The starting design is a 116-residue nanobody, modelled against a CHC2 zinc finger domain-containing protein from Pseudomonadota.

Target sequence: MARIPDAELQHLKSAVSLVAVIEQQGRQLFKRGKDMTVLCPFHEEKTPSMVITPAKNLYHCFGCNAGGSVLDWVMKTEGLSLRHAVERLRGELGGSPAV

Starting nanobody: QVQLVESGGGLVQPGGRLRLSCAASGFTSDHILIQWYRQSPGTERELVAAIAIAIDATDYGDSVKGRFTISRDNAKTTVYLEMNSLKPEDTATYYCSAGENSRKYWGRGTQVTVSS

Backbone model:
Amino acid sequence: MARIPDAELQHLKSAVSLVAVIEQQGRQLFKRGKDMTVLCPFHEEKTPSMVITPAKNLYHCFGCNAGGSVLDWVMKTEGLSLRHAVERLRGELGGSPAV
Amino acid sequence: QVQLVESGGGLVQPGGRLRLSCAASGFTSDHILIQWYRQSPGTERELVAAIAIAIDATDYGDSVKGRFTISRDNAKTTVYLEMNSLKPEDTATYYCSAGENSRKYWGRGTQVTVSS
Repeated sequence: MARIPDAELQHLKSAVSLVAVIEQQGRQLFKRGKDMTVLCPFHEEKTPSMVITPAKNLYHCFGCNAGGSVLDWVMKTEGLSLRHAVERLRGELGGSPAV
Repeated sequence: QVQLVESGGGLVQPGGRLRLSCAASGFTSDHILIQWYRQSPGTERELVAAIAIAIDATDYGDSVKGRFTISRDNAKTTVYLEMNSLKPEDTATYYCSAGENSRKYWGRGTQVTVSS
């Protein structure tokens, strides 16, 4: 597979909703004003400290300092390489032809 | 190399206000949590306020909620703690802290004294 263009990486990070991906993964989001919270998948906790900011499509955990984009999220939570994560996100937009 | 320099501490009367500054530099990304902690002699360090730089999200300790506001200068990596309605119980050394991944960095602290 050819090298993934930087422009496509930036497009996927902005166009694929992090909130939608988190919901698709079956994780419960709680409202927190303009933000949302979810139990952090990257460290053990019983009270949600992962903050999701939909307006920026980014996350940051106040408990373990993990932060990133929807690309980082799927790579880490689903154990994907960069290429597989890109394919995963393309599927969210319907950017790959259906087979 | 990460560096954190606090300023703005001082002596104020009860009911007064102060603005603390934390000049932060040397970070490799904007996925940073900046925090203000405080500590009085004989006590453990207490989280006062936090801001996640990339998402611009804030959180506060219960004892200061509604009185203190954390913010930042979008053009610079300076973080502010606006402290209003100050009480003698707010007397402490205030520390700026930064978290980047699993590493945590500390400033030297600035003294705030609230006394009549």

Numbering runs sequentially along each chain, without an antibody scheme. Nothing here is measured: every structure and outcome comes from prediction.

The nanobody sits mainly on the target's strands and a loop bearing Phe62, which is surrounded by the binder's Leu33, Ala50, Ala52, Ala57 and Asp59. In CDR2, Ile55 rests on the target's Val51, Thr53, Leu58 and His60, while the Thr58 backbone and Asp59 side chain engage its Arg32. His31 in CDR1 lies against the target's Gly67 and Gly68, and Asn101 in CDR3 makes a backbone hydrogen bond to its Asn65. Each mutant is compared with the parent, the best design so far.

## Ala57Ser

The model suggests that Ala57Ser raises affinity. Alanine only touches the target's Phe62; serine keeps that contact and hydrogen-bonds to its Lys34 and Asp35. A small hydroxyl seems well suited to this polar edge. The binder's His31 also reaches the target's Leu58. This mutant becomes the parent.

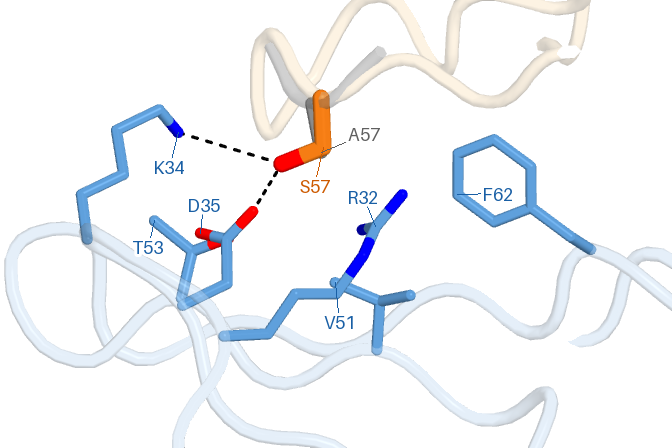
Ala57Ser near the target's Lys34, Asp35 and Phe62, with the old side chain gray, the new one orange and target residues blue. Each close-up shows one of several predicted models, with close polar atoms joined by dashes; the text follows the consensus of the predictions, so the two can differ.

## Ile55Val/Gly99Leu

Between Ile55Val/Gly99Leu and the parent, predicted binding strongly favors the parent. No reliable pose emerges. Valine shortens the side chain covering the target's Val51 and Leu58, while leucine adds bulk where the Gly99 backbone bonds to its Asn65. Either could be responsible.

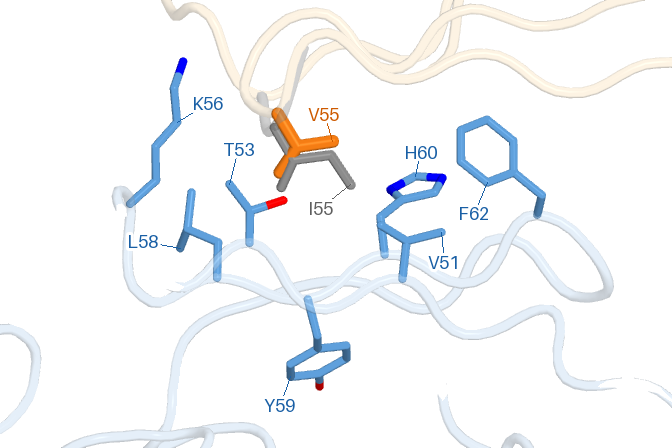
Ile55Val beside the target's Val51, Thr53, Leu58 and His60.

## Ser57Trp/Ser102Trp

Ser57Trp/Ser102Trp makes for a much worse predicted binder, which the model cannot place with confidence. Position 57 gives up the hydroxyl that bonds to the target's Lys34 and Asp35, whereas Ser102 has no stable contact to lose. This mutant cannot separate the two effects.

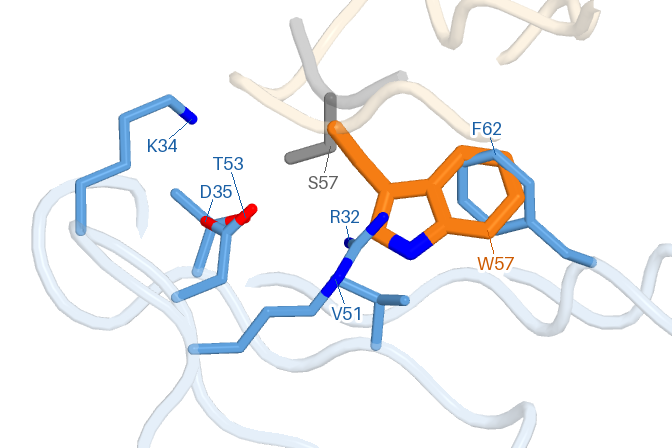
Ser57Trp laid onto the parent's pose, near the target's Lys34, Asp35 and Phe62.

## Leu33Phe

Carrying Leu33Phe, the binder is expected to attach far less firmly. Leucine in CDR1 touches the target's His60 and Phe62. The ring keeps His60 but trades Phe62 for Asn65, and the binder's Ser57 loses its bond to Asp35. The extra bulk may disturb the neighboring CDR2.

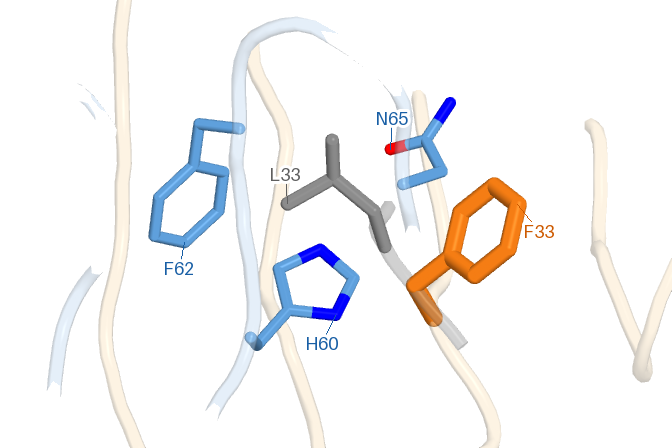
Leu33Phe beside the target's His60, Phe62 and Asn65.

## Ile55Leu

The binder bearing Ile55Leu is predicted to stick better than the parent. Leucine keeps the backbone bond to the target's Lys34 and the contacts with Val51, Thr53, Leu58 and His60, and adds Tyr59. Branching farther from the backbone probably fits this largely nonpolar patch better.

The binder's Ala54 gains a backbone bond to the target's Lys56, and Ser57 a hydrogen bond to Thr53, although His31 leaves Leu58. The new parent carries Ala57Ser/Ile55Leu.

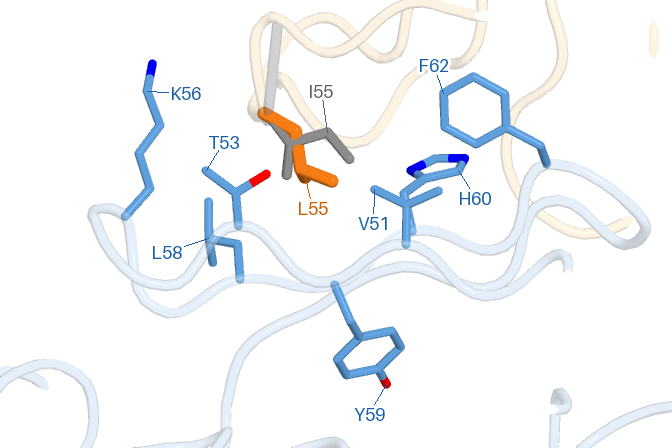
Ile55Leu among the target's Val51, Thr53, Leu58, Tyr59 and His60.

## Ser57Ile

The computed verdict on Ser57Ile is a large loss. Isoleucine touches the target's Asp35 and Phe62 but cannot replace serine's hydrogen bonds. Backbone bonds from the binder's Ala54, Leu55 and Asp56 also disappear, suggesting that serine helps position the whole loop.

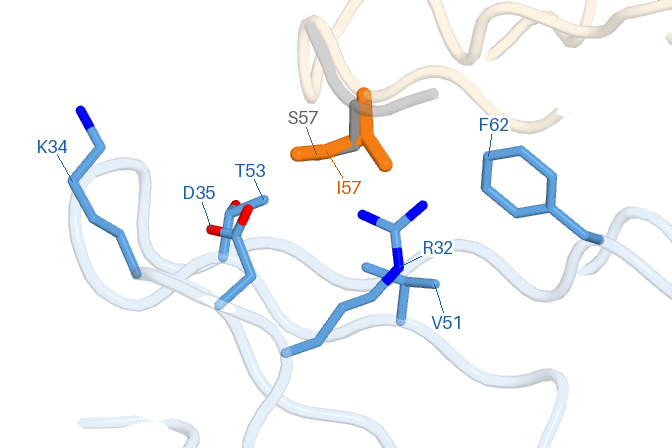
Ser57Ile near the target's Lys34, Asp35, Thr53 and Phe62.

## Ala54Val

In the model, Ala54Val lowers affinity. Both residues make the same backbone bond to the target's Lys56, and the binder's His31 gains contact with Gly67. These contacts do not explain the drop.

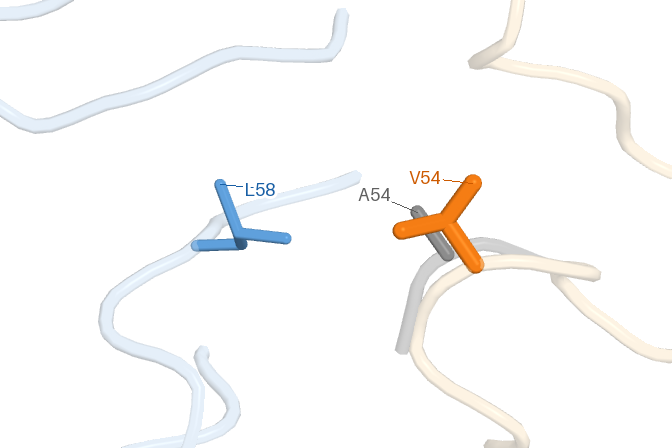
Ala54Val near the target's Leu58.

## His31Arg

Comparing His31Arg with the parent, the predicted advantage goes to the parent by a wide margin. Histidine lies against the target's Gly68, while the mutant has no dependable pose. A long, charged side chain may be a poor match for the flat surface that glycine exposes.

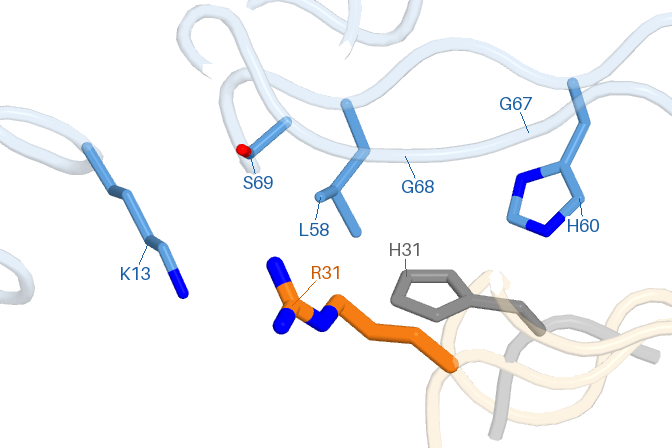
His31Arg near the target's Leu58, Gly67 and Gly68.

## Leu55Gly

Against this target, Leu55Gly is computed to give a far poorer binder, with no settled placement. Glycine removes the side chain spanning the target's patch from Val51 to His60 and makes the loop more flexible. Both effects could undermine this anchor.

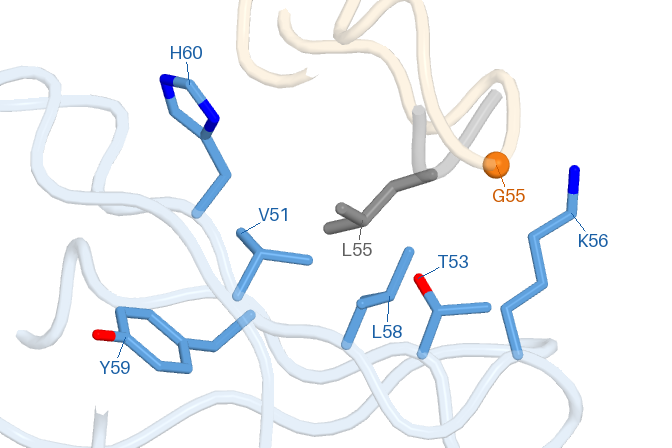
Leu55Gly laid onto the parent's pose, by the target's Val51, Leu58, Tyr59 and His60.

## Asp56Val

With Asp56Val, the binder is predicted to hold on much less firmly, and its pose is uncertain. Aspartate bonds to the target's Lys34 through its backbone, which valine could also do in principle. The cause may be loop shape, since valine tolerates tight turns less well.

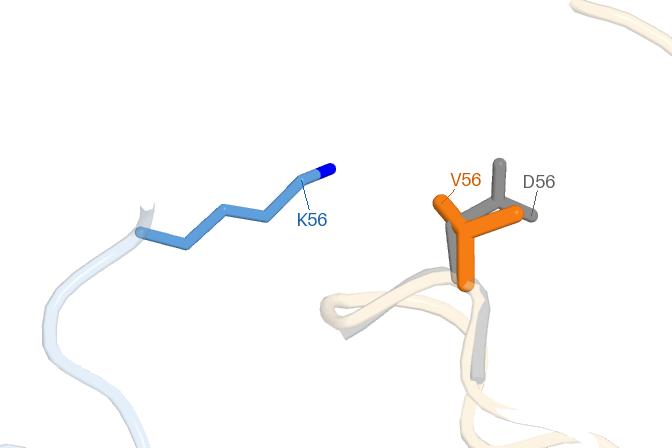
Asp56Val laid onto the parent's pose, near the target's Lys56.

## Leu55Asp

The Leu55Asp mutant is expected to stick far worse than the parent. The binder adopts a different pose, with Asp55 leaving leucine's patch to form a salt bridge to the target's Arg83. Burying a charge against the target's Val51 and Leu58 would be costly, which probably explains the move.

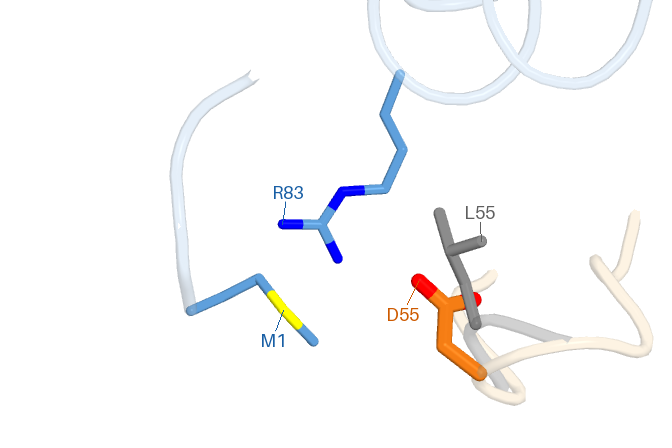
Leu55Asp with the parent laid onto the new pose, near the target's Met1 and Arg83.

## Asp56Gly/Gly99Asn

For Asp56Gly/Gly99Asn, the predicted verdict is a heavy loss. Asn99 rests against the target's Asn65, which glycine only grazes in this parent. However, position 56 loses steady contact, Leu55 and Ser57 release the target's Lys34, and Ala54 releases its Lys56. A looser CDR2 is plausible, but neither mutation is tested alone.

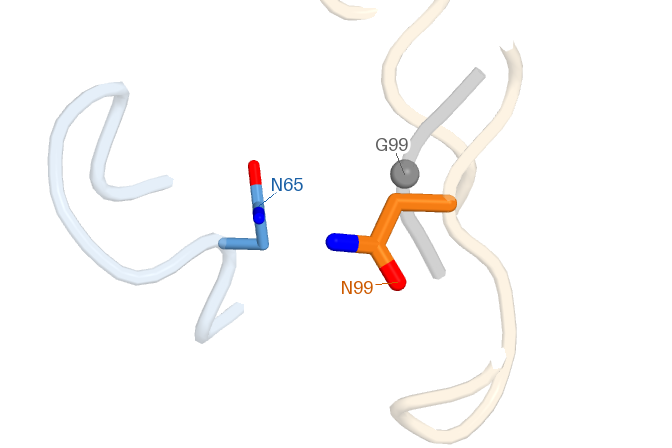
Gly99Asn beside the target's Asn65.

## His31Phe/Asn101Gly

The model suggests that His31Phe/Asn101Gly increases affinity. Histidine touches only the target's Gly68, whereas the nonpolar phenylalanine ring spreads across Leu58, Gly67 and Gly68. Asn101 merely brushes the target from Cys64 to Gly67, whereas glycine makes a backbone bond to Asn65, perhaps by letting CDR3 approach more closely. Either or both may help, and both join the parent.

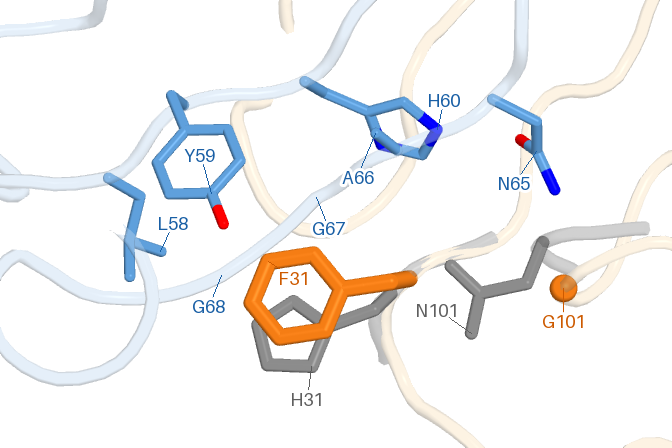
His31Phe/Asn101Gly near the target's Leu58, Asn65, Gly67 and Gly68.

## Leu33His

Leu33His versus the parent: predicted binding heavily favors the parent. Histidine keeps leucine's contact with the target's Phe62, adds His60 and hydrogen-bonds to Asn65. Yet the binder's Leu55, Asp56 and Ser57 all lose their bonds to Lys34. The local gain apparently comes at the expense of CDR2.

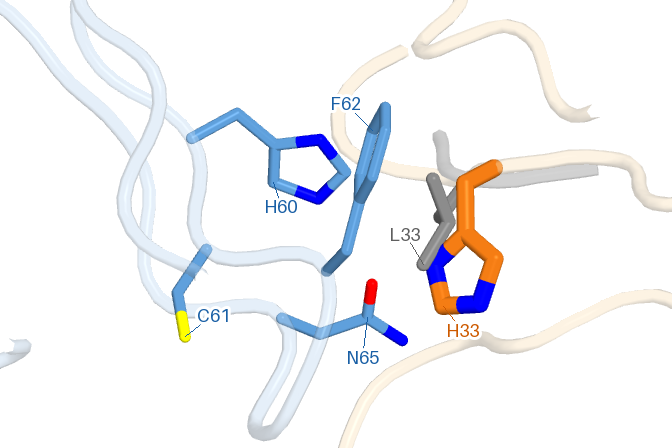
Leu33His beside the target's His60, Phe62 and Asn65.

## Ser57Pro

Ser57Pro makes for a much weaker binder in the model. Proline touches the target's Val51 and Phe62, but has neither a hydroxyl nor a backbone NH to donate a hydrogen bond. The binder's Leu55 and Asp56 release Lys34, and Leu55 also slips off Val51.

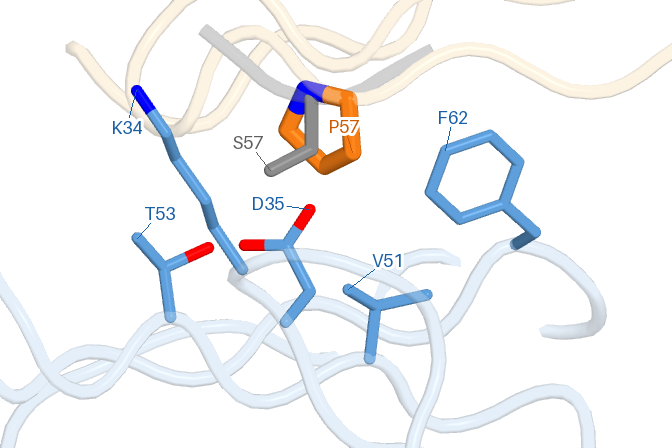
Ser57Pro near the target's Lys34, Asp35, Val51 and Phe62.

## Ser57Gly

Carrying Ser57Gly, the nanobody is expected to attach much more loosely. Glycine only skims the target's Asp35 and Phe62. Serine's hydrogen bonds vanish, as do those from the binder's Leu55 and Asp56 to Lys34. Small size alone seems insufficient here, which points to the hydroxyl.

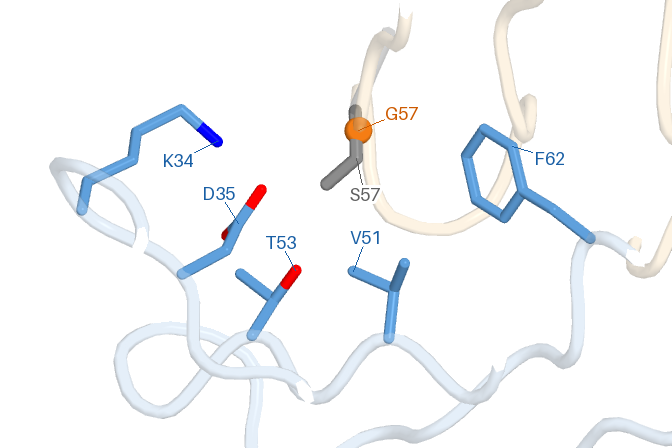
Ser57Gly near the target's Lys34, Asp35, Thr53 and Phe62.

## Asp59Ser

The binder bearing Asp59Ser is predicted to stick about as well as the parent. Serine stays against the target's Phe62 but gives up the salt bridge to Arg32. That bridge seems to add little, as is common for charge pairs exposed to water. The parent keeps Asp59.

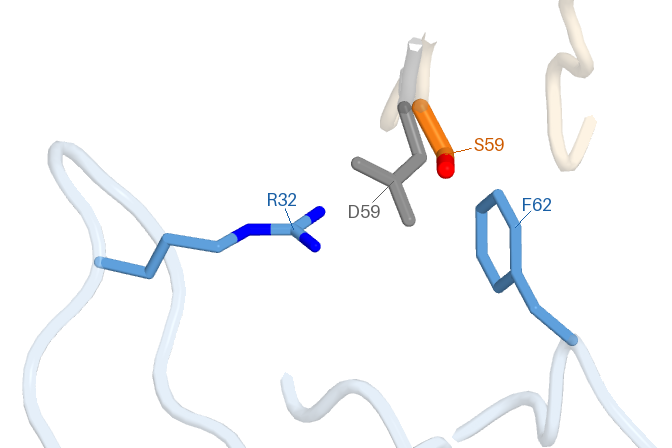
Asp59Ser beside the target's Arg32 and Phe62.

## Leu33Trp

The modelled verdict on Leu33Trp is a large loss. Tryptophan retains contact with the target's Phe62, adds His60 and Cys61, and hydrogen-bonds to the Cys61 backbone. Meanwhile, the binder's Ala52 leaves Phe62 and Ser57 releases Lys34. Like the other rings tried here, it appears to unsettle CDR2.

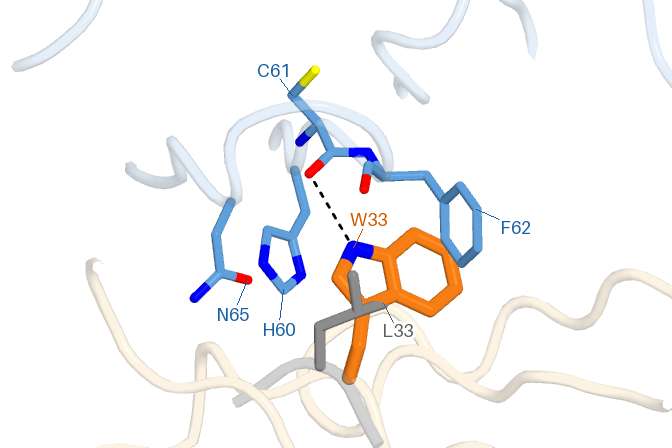
Leu33Trp beside the target's His60, Cys61 and Phe62.

## Ser57Trp

The model suggests that Ser57Trp leaves affinity far lower than before. The ring lies against the target's Asp35, Val51 and Phe62, but serine's hydrogen bonds are gone. So are the backbone bonds from the binder's Leu55 and Asp56 to Lys34, and from Thr58 to Arg32. This mutation alone could therefore account for the earlier Ser57Trp/Ser102Trp result, although the parent differs.

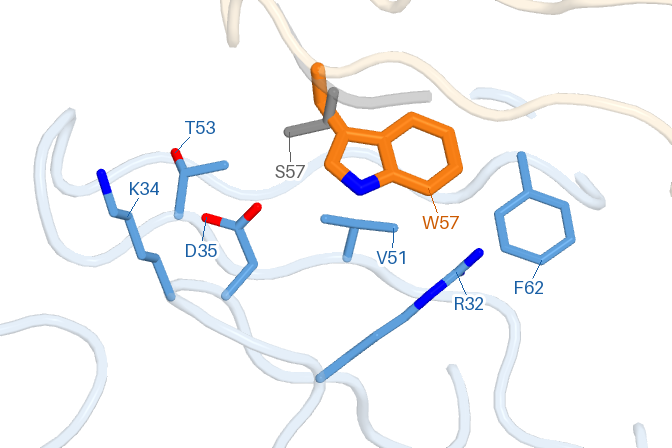
Ser57Trp near the target's Arg32, Lys34, Asp35, Val51 and Phe62.

## What this target wants

The best design carries His31Phe/Ile55Leu/Ala57Ser/Asn101Gly. It has a confidently modelled interface and is predicted to bind far better than the start.

Final nanobody: QVQLVESGGGLVQPGGRLRLSCAASGFTSDFILIQWYRQSPGTERELVAAIAIALDSTDYGDSVKGRFTISRDNAKTTVYLEMNSLKPEDTATYYCSAGEGSRKYWGRGTQVTVSS

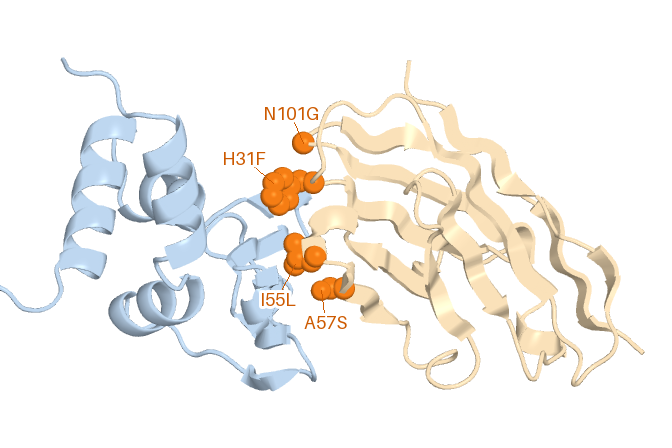
The final complex, with the target pale blue, the binder pale orange and side chains that differ from the start shown as orange spheres.

The predictions favor an interface built around CDR2. Binder position 55 wants a sizeable aliphatic side chain, with leucine the best tried, over the target's Val51, Thr53, Leu58, Tyr59 and His60. Position 57 wants serine, small and able to hydrogen-bond to the target's Lys34, Asp35 and Thr53. Asp56 and Ala54 are best retained, while Asp59 can give up its charge with little predicted effect.

On the flanks, the predictions favor Leu33 against the target's Phe62, and Phe31 over its Leu58, Gly67 and Gly68. Glycines at binder positions 99 and 101 make backbone bonds to the target's Asn65, though the evidence for them and for Phe31 comes from paired mutations.

The model disfavors rings at 33, arginine at 31, valine at 54 or 56, glycine or aspartate at 55, and every alternative to serine tried at 57. Above all, avoid adding local contacts at the cost of CDR2's hydrogen bonds to the target's Lys34.